The target was a DnaD domain protein from Halalkalibacter, possibly a single domain of the full protein, and the binder was a 123-residue nanobody.

Target sequence: MDLQQNQRKDSVTGLSEEEKVINYYETITLEKLLKERYEGSKLVKEDLEMIQELQSNFKLPDPVIKVLIDFVFITQDFQLPKFRIDQIASDWSRKKVSTVKQAMEFAKSELDYSRR

Starting nanobody: QVQLQESGGGLVQAGGSLRVSCAASGRTFGVISLAWFRQAPGKEREFLAAMKRDGDTDYGDSVRGRFTISRDYAKNSVDLQLDGLRPEDTAVYYCAADIFGGSLRDPEEADYWGQGTQVTVSS

This is the structural model for those sequences.
């Protein structure tokens, strides 16, 4: 019972590796996230507009949206096809995905299923 | 989908050095963690080193001080420099990835694996 904290923590920050990833998505702005993924290239206007629609059309917290974006980037060859974004956003809205941890768990479940 | 391709393995004499590289498909730096494992015949996969999404590194106890992990941004690869090689370092060296940059010390947590590259150290 008292062994719930099995993860090693960084002595400087006091965070486990999972907590560091969660904190990253909680604190990074969407603008900075996109800038980092484009590695200094200009943001594509169409991708920005699609992300703004994503924020408007689905009731997902911003940190969850950031996880969704990265998952699509990784699995779609660093592209953000609207069809795939909408599919995942609809699914996660229906499932009421509300935390970064939940978003990461659902993304990995989707990944495992697609590789069967 | 992320694809991982290891390279740089080969035959080397004891005391020698090799550099193994793990090329990841696409632009994955800053998003995923990459780690190196090895597996000798009849043994379980052993964690060697990880490059986390934030650039922090982690090393297994058996290789601390001899192996160095680094990023090569031009090749979009994570490399492991193997120095002071011994015959017991003979193994297939595998690259693994976690798509959200989590811990990769446990091989069961990996989302993707490469096919491996053979390193053979002769006496």
């Amino acid at each position: 019972m008292d062994l719930q904290q099995n993860q090693r923590k960084d002595s400087v920050t006091g965070l486990s590796e999972e907590e560091k990833v969660i904190n990253y998505y909680e604190t990074i702005t969407l603008e900075k996230l996109l800038k980092e993924r484009y590695e200094g290239s200009k943001l594509v206007k169409e991708d920005l507009e699609m992300i703004q629609e994503l924020q408007s059309n689905f009731k997902l917290p911003d940190p969850v949206i950031k996880v969704l974006i990265d998952f699509v980037f990784i699995t779609q060859d660093f592209q953000l096809p609207k069809f795939r974004i909408d599919q995942i956003a609809s699914d996660w809205s229906r499932k009421k995905v509300s935390t970064v941890k939940q978003a990461m768990e659902f993304a990995k479940s989707e990944l495992d299923y697609s590789r069967r | 989908q992320v694809q991982l391709q290891e390279s740089g393995g080969g035959l080397v004499q004891a005391g020698g050095s090799l550099r193994v590289s793990c090329a990841a498909s696409g632009r994955t730096f800053g998003v995923i963690s990459l780690a190196w494992f090895r597996q000798a015949p009849g043994k379980e996969r052993e964690f060697l080193a990880a490059m986390k999404r934030d650039g922090d590194t982690d090393y297994g106890d058996s290789v601390r001080g001899r192996f160095t992990i680094s990023r090569d941004y031009a090749k979009n690869s994570v490399d492991l420099q193997l120095d002071g090689l011994r015959p017991e370092d003979t193994a297939v060296y595998y690259c693994a990835a976690d798509i959200f940059g989590g811990s990769l010390r446990d091989p069961e947590e990996a989302d993707y694996w490469g096919q491996g590259t053979q390193v053979t150290v002769s006496s």

The site was mostly helical. It combined hydrophobic and aromatic target residues (V21, Y24, Y25, V67, F71, F73, I74, M104, A107, L111 and the loop residue F78) with charged ones such as E17, K20, R37, E39, D70, K108 and R115. Numbering runs sequentially along each chain, without an antibody scheme.

Every structure and change in binding described here was computed, not measured. Swaps always refer to the nanobody, and each mutant was compared with the parent sequence, the best design up to that point.

## Mutant 1

G102H/R105L/D111H was predicted to bind worse. Within CDR3, H102 gained packing against target E17, K20 and V21, and L105 removed a positive charge near target R8. However, H111 lacked the aspartate's salt bridge to target K108, and nanobody D98 lost its bridge to the same lysine. These losses may have outweighed the gains.

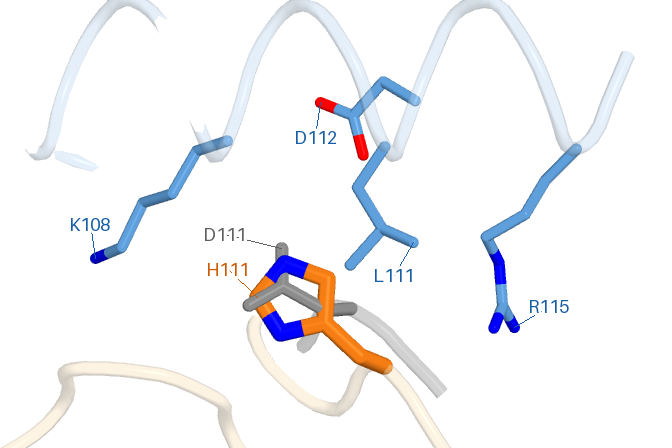
D111H beside target K108, L111, D112 and R115, with the old side chain gray, the new one orange and target residues blue. Throughout, dashed lines are the polar contacts of just the one model drawn; some don't hold up in repeat predictions, and the text doesn't count them.

## Mutant 2

R27T/D98W/D111Q came out far behind in the prediction. No reliable pose emerged, so the new contacts were unknown. Nanobody R27 had rested on target F78, while D98 and D111 had both paired with target K108. Removing both acids was one plausible cause, and the bulk of tryptophan another.

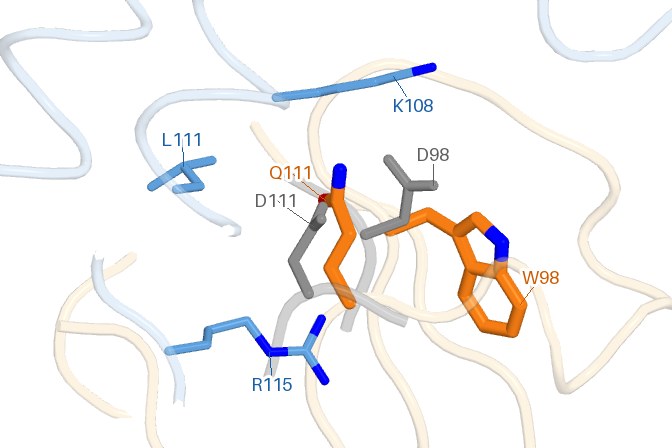
D111Q and D98W with target K108, L111 and R115.

## Mutant 3

R27K/G30R, both in CDR1, left predicted binding essentially unchanged. Lysine lay against target F78 as arginine had. R30 traded the glycine's backbone hydrogen bond to target R37 for a salt bridge with target E39, apparently an even exchange.

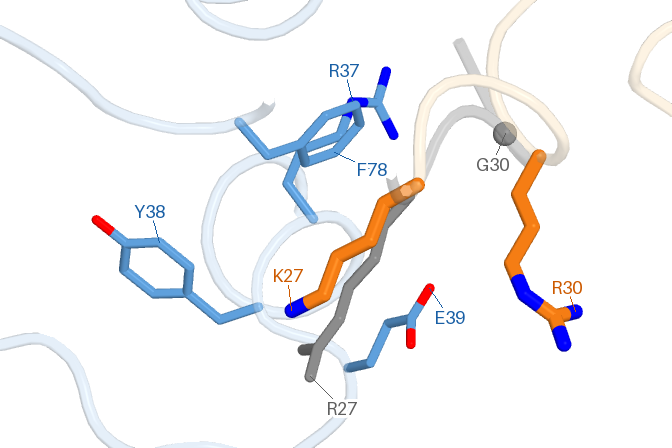
R27K and G30R with target R37, E39 and F78.

## Mutant 4

With G30N/I32L, the prediction was about level with the parent sequence. N30 hydrogen-bonded to and packed against target E39, replacing the bond to target R37. L32 covered target I74 much as its isomer isoleucine had.

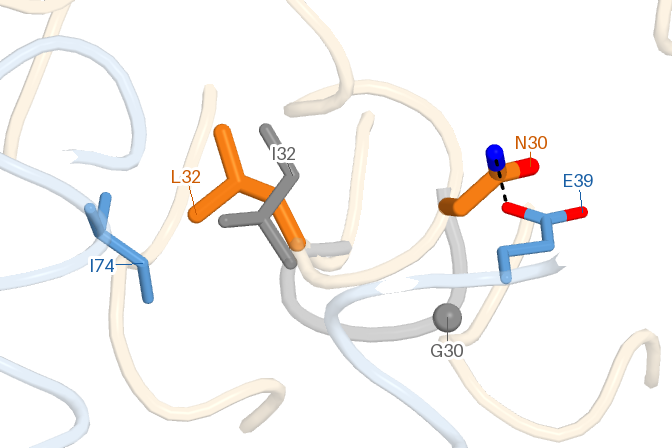
G30N and I32L near target E39 and I74, with the old binder laid onto the new pose.

## Mutant 5

D58F/D111T/Y112I was predicted to impair binding severely. In CDR2, F58 gave up a salt bridge with target R8 and only grazed target E17. T111 still touched target K108 but lost the salt bridge, along with the contacts to target L111 and R115. I112 kept the tyrosine's contact with target L111. The nanobody shifted, perhaps because two charge pairs had gone together.

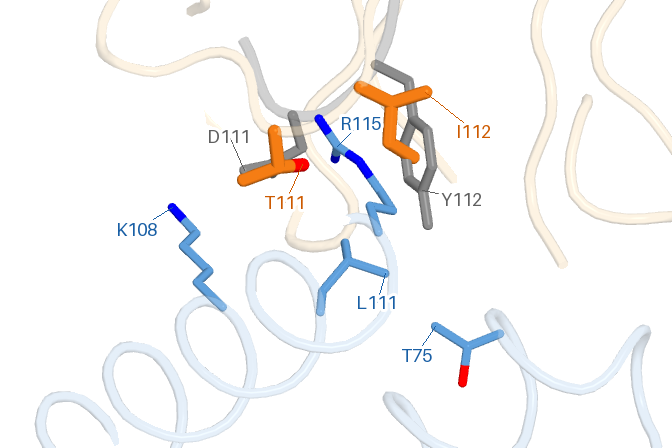
D111T and Y112I with target T75, K108, L111 and R115.

## Mutant 6

F100Y/D111V was predicted to bind much worse, and could not be placed with confidence. Nanobody F100 had nestled among target Y25, V67, F71, M104, A107 and K108. A hydroxyl may fit poorly in that largely nonpolar pocket, but valine also removed the charge facing target K108, so either swap could have been responsible.

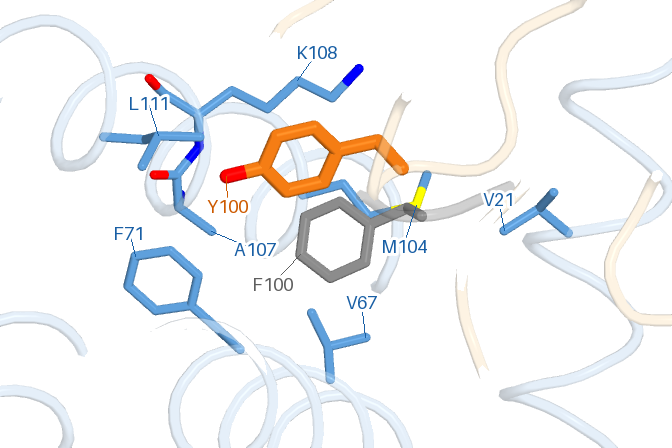
F100Y, laid onto the earlier design's pose, among target V67, F71, M104, A107 and K108.

## Mutant 7

G30A/V31D/F100L fell far behind in the prediction, without a dependable pose. Leucine would probably fill the F100 pocket less fully, while aspartate put a charge where valine had packed against target R37 and the hydrophobic I74. The effect of alanine could not be separated from these.

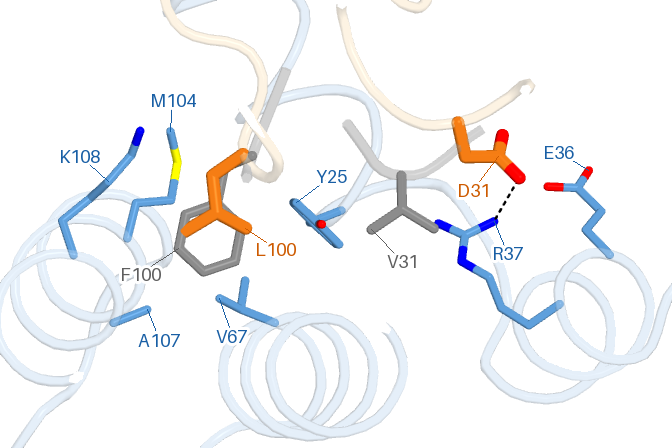
F100L and V31D with target Y25, R37, V67, M104 and A107.

## Mutant 8

I32L/D98A was predicted to boost binding, and became the parent sequence. L32 stayed on target I74, while A98 gave up the salt bridge to target K108. Nearby, the nanobody's I99 backbone gained a hydrogen bond to that lysine, though I99 left target L111. In the framework, V2 reached target I74, and Q1 moved its hydrogen bond from target T75 to D77. Since I32L had appeared in a neutral mutant, the small alanine was the likelier contributor, perhaps by letting CDR3 settle differently.

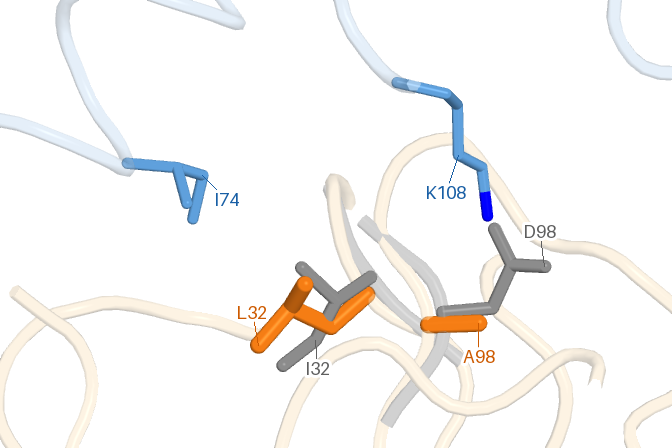
I32L and D98A with target I74 and K108.

## Mutant 9

V31K/K52H was predicted to diminish binding. K31 reached target E39 and F78 but left target D70, and H52 lost the lysine's salt bridge to target E17. The pose moved, breaking the contact of nanobody V2 with target I74 and the I99 backbone bond. New salt bridges, from K31 to target E39 and nanobody R53 to target D70, apparently did not compensate.

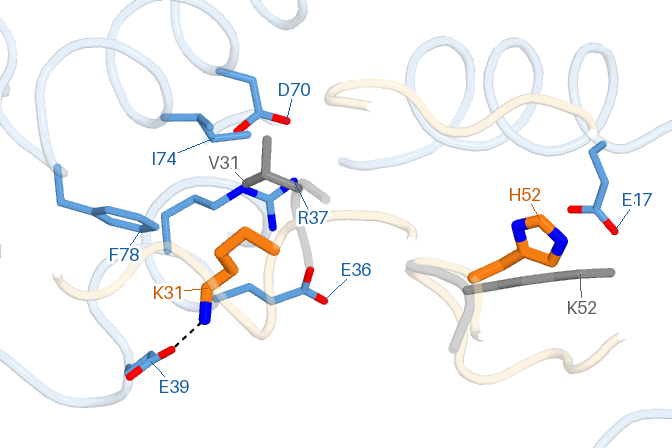
V31K and K52H with target E17, R37, E39, D70 and I74.

## Mutant 10

R27P/G101S/Y112W came out ahead in the prediction and was carried forward. Where arginine had packed against target F78, proline met both F73 and F78; its nonpolar ring suits aromatic faces and may also have stiffened CDR1. W112 retained the tyrosine's packing on target I74 and L111, and S101, like glycine, only brushed target V21. Proline made the clearest new contact, though no swap was tested alone.

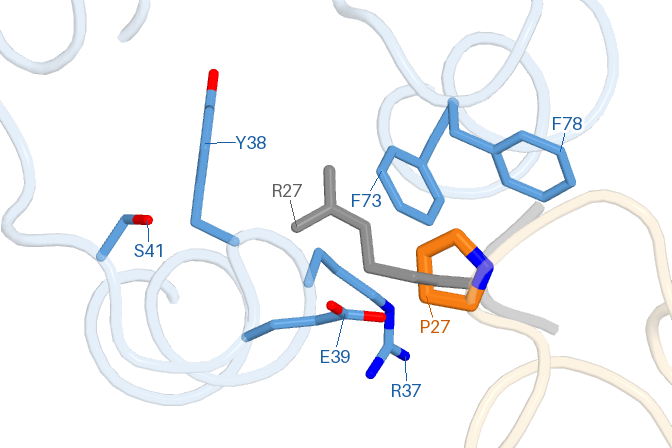
R27P with target R37, E39, F73 and F78.

## Mutant 11

G26L/G30R made no appreciable difference to predicted binding. L26 remained as marginal to target F78 as glycine had been. R30, replacing a glycine that now scarcely met the target, again paired with target E39, while the nanobody's I99 backbone bond disappeared. That salt bridge once more brought no net gain.

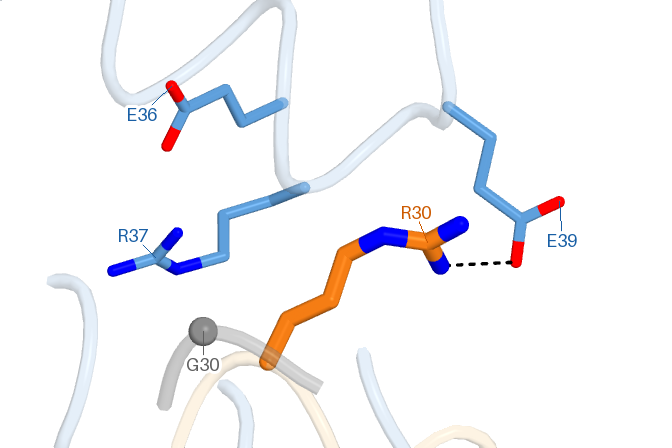
G30R with target E36, R37 and E39.

## Mutant 12

I99Y/G102R was predicted to bind worse. Y99 kept target I74 and added A107 and L111, but lost the backbone bond to target K108. R102 found no stable partner. Meanwhile, nanobody F100 lost contact with target Y25 and V67, suggesting that a bulkier neighbour had disturbed its fit.

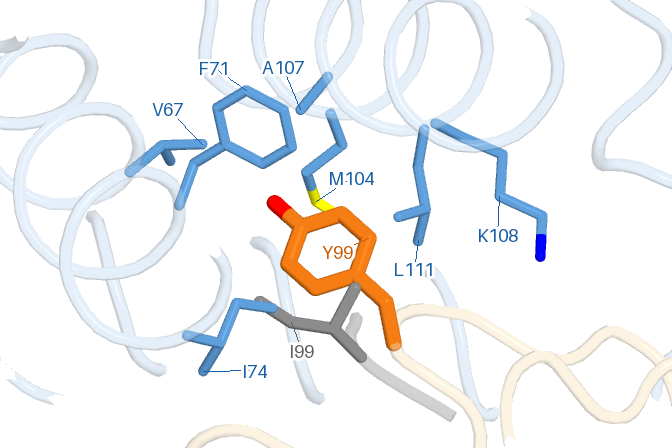
I99Y among target F71, I74, A107, K108 and L111.

## Mutant 13

L34M/G102Y/D106S was predicted to improve binding and became the next parent sequence. Where glycine had hardly touched the target, Y102 lay against target E17 and K20, whose side-chain carbons can support an aromatic ring. Nanobody R53 gained packing on target V21 and Y25 and a hydrogen bond to Y25, although nanobody K52 lost its bridge to target E17. Positions 34 and 106 made no lasting contact before or after, so any contribution from them was probably indirect.

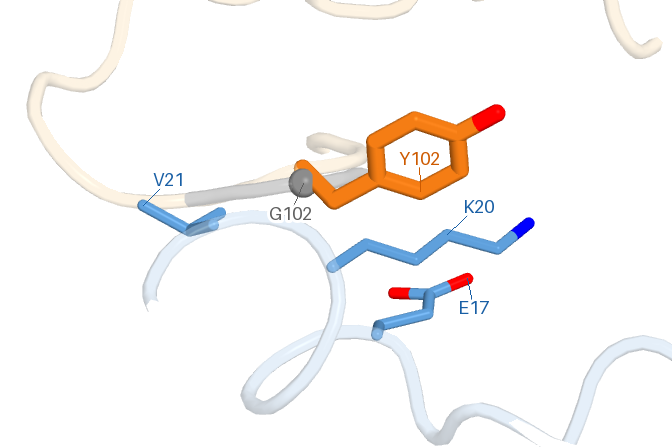
G102Y with target E17, K20 and V21.

## Mutant 14

For S101G/S103H/D111S, the prediction was far worse binding. G101 lost a faint contact with target V21, and H103, replacing a serine that grazed target E17, made a backbone hydrogen bond to target N6. S111 kept target L111 but lost the salt bridge to K108 and the backbone bond to R115. The pose shifted and nanobody R53 left target Y25. Losing the aspartate was again a likely cause.

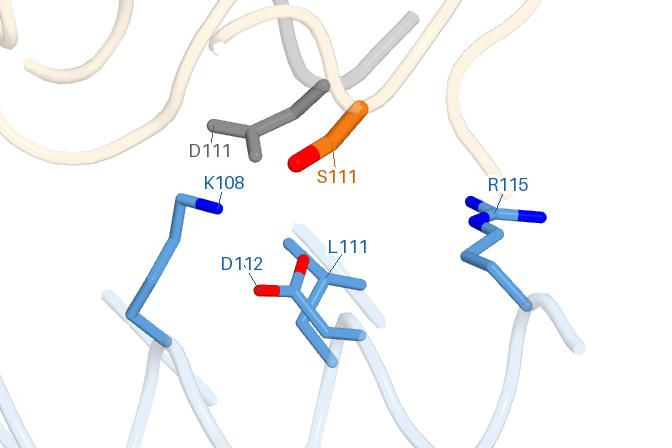
D111S with target K108, L111, D112 and R115.

## Mutant 15

R53W/Y102G came out behind in the prediction. In CDR2, tryptophan packed against target K20, V21 and Y24, but could not reproduce the arginine's hydrogen bond to target Y25 or salt bridge to target D70. Glycine gave up the ring's packing on target E17 and K20, and the nanobody moved. Both swaps plausibly contributed.

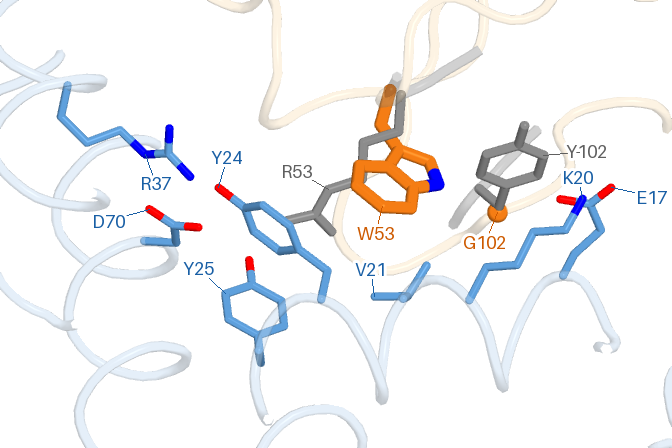
R53W and Y102G with target E17, K20, V21, Y24, Y25 and D70.

## Mutant 16

P27K/L32F was predicted to impair binding. K27 left target F73 and only skimmed F78, while F32 still met target I74. Nanobody V31 also lost target F73, and the salt bridges from nanobody R53 to target D70 and R105 to target E17 broke. Poorer coverage of the aromatic pair offered one explanation.

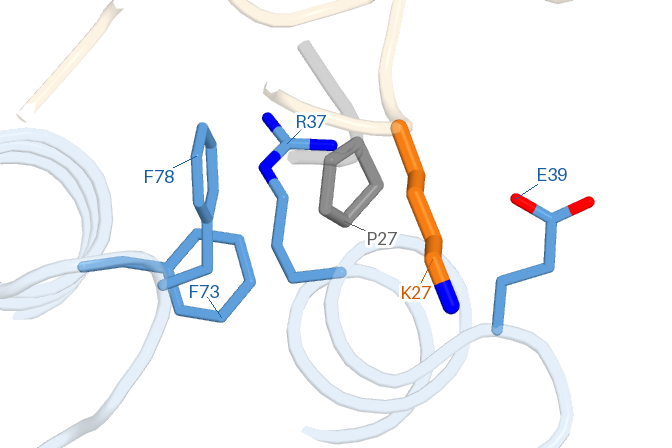
P27K with target R37, E39, F73 and F78.

## The final design

Mutant 13 was the best overall, predicted to bind far better than the start and with a confidently modelled interface. It carried R27P/I32L/L34M/D98A/G101S/G102Y/D106S/Y112W.

Final sequence: QVQLQESGGGLVQAGGSLRVSCAASGPTFGVLSMAWFRQAPGKEREFLAAMKRDGDTDYGDSVRGRFTISRDYAKNSVDLQLDGLRPEDTAVYYCAAAIFSYSLRSPEEADWWGQGTQVTVSS

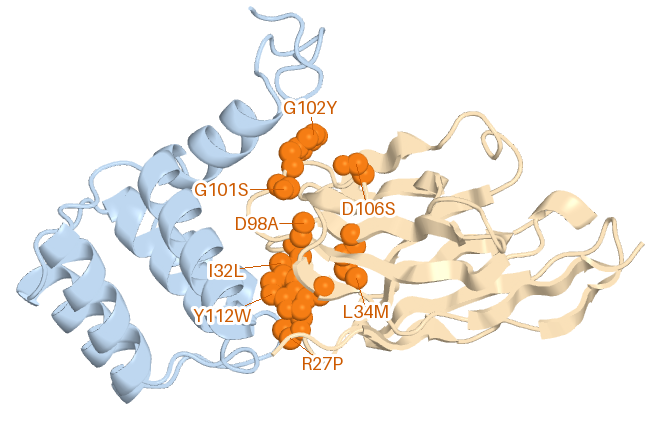
The whole final complex, with the target pale blue, the binder pale orange and side chains that differ from the start as orange spheres.

## What the target wanted

The predictions favored a hydrophobic centre, with nanobody F100 in the pocket around target V67, F71 and M104, and V31, L32, I99 and W112 gathered around target I74. They also favored nanobody D111 paired with target K108, and R53 bonded to target Y25 and D70. Improved designs had proline at 27 against target F73 and F78, a small residue at 98, and tyrosine at 102 over target E17 and K20.

Every mutant that replaced nanobody D111 or F100 came out behind in the prediction, as did those with a charge at 31 or a large aromatic at 53 or 99. These looked like swaps to avoid, although each came with others. Reaching target E39 from position 30 was tolerated but brought no predicted benefit.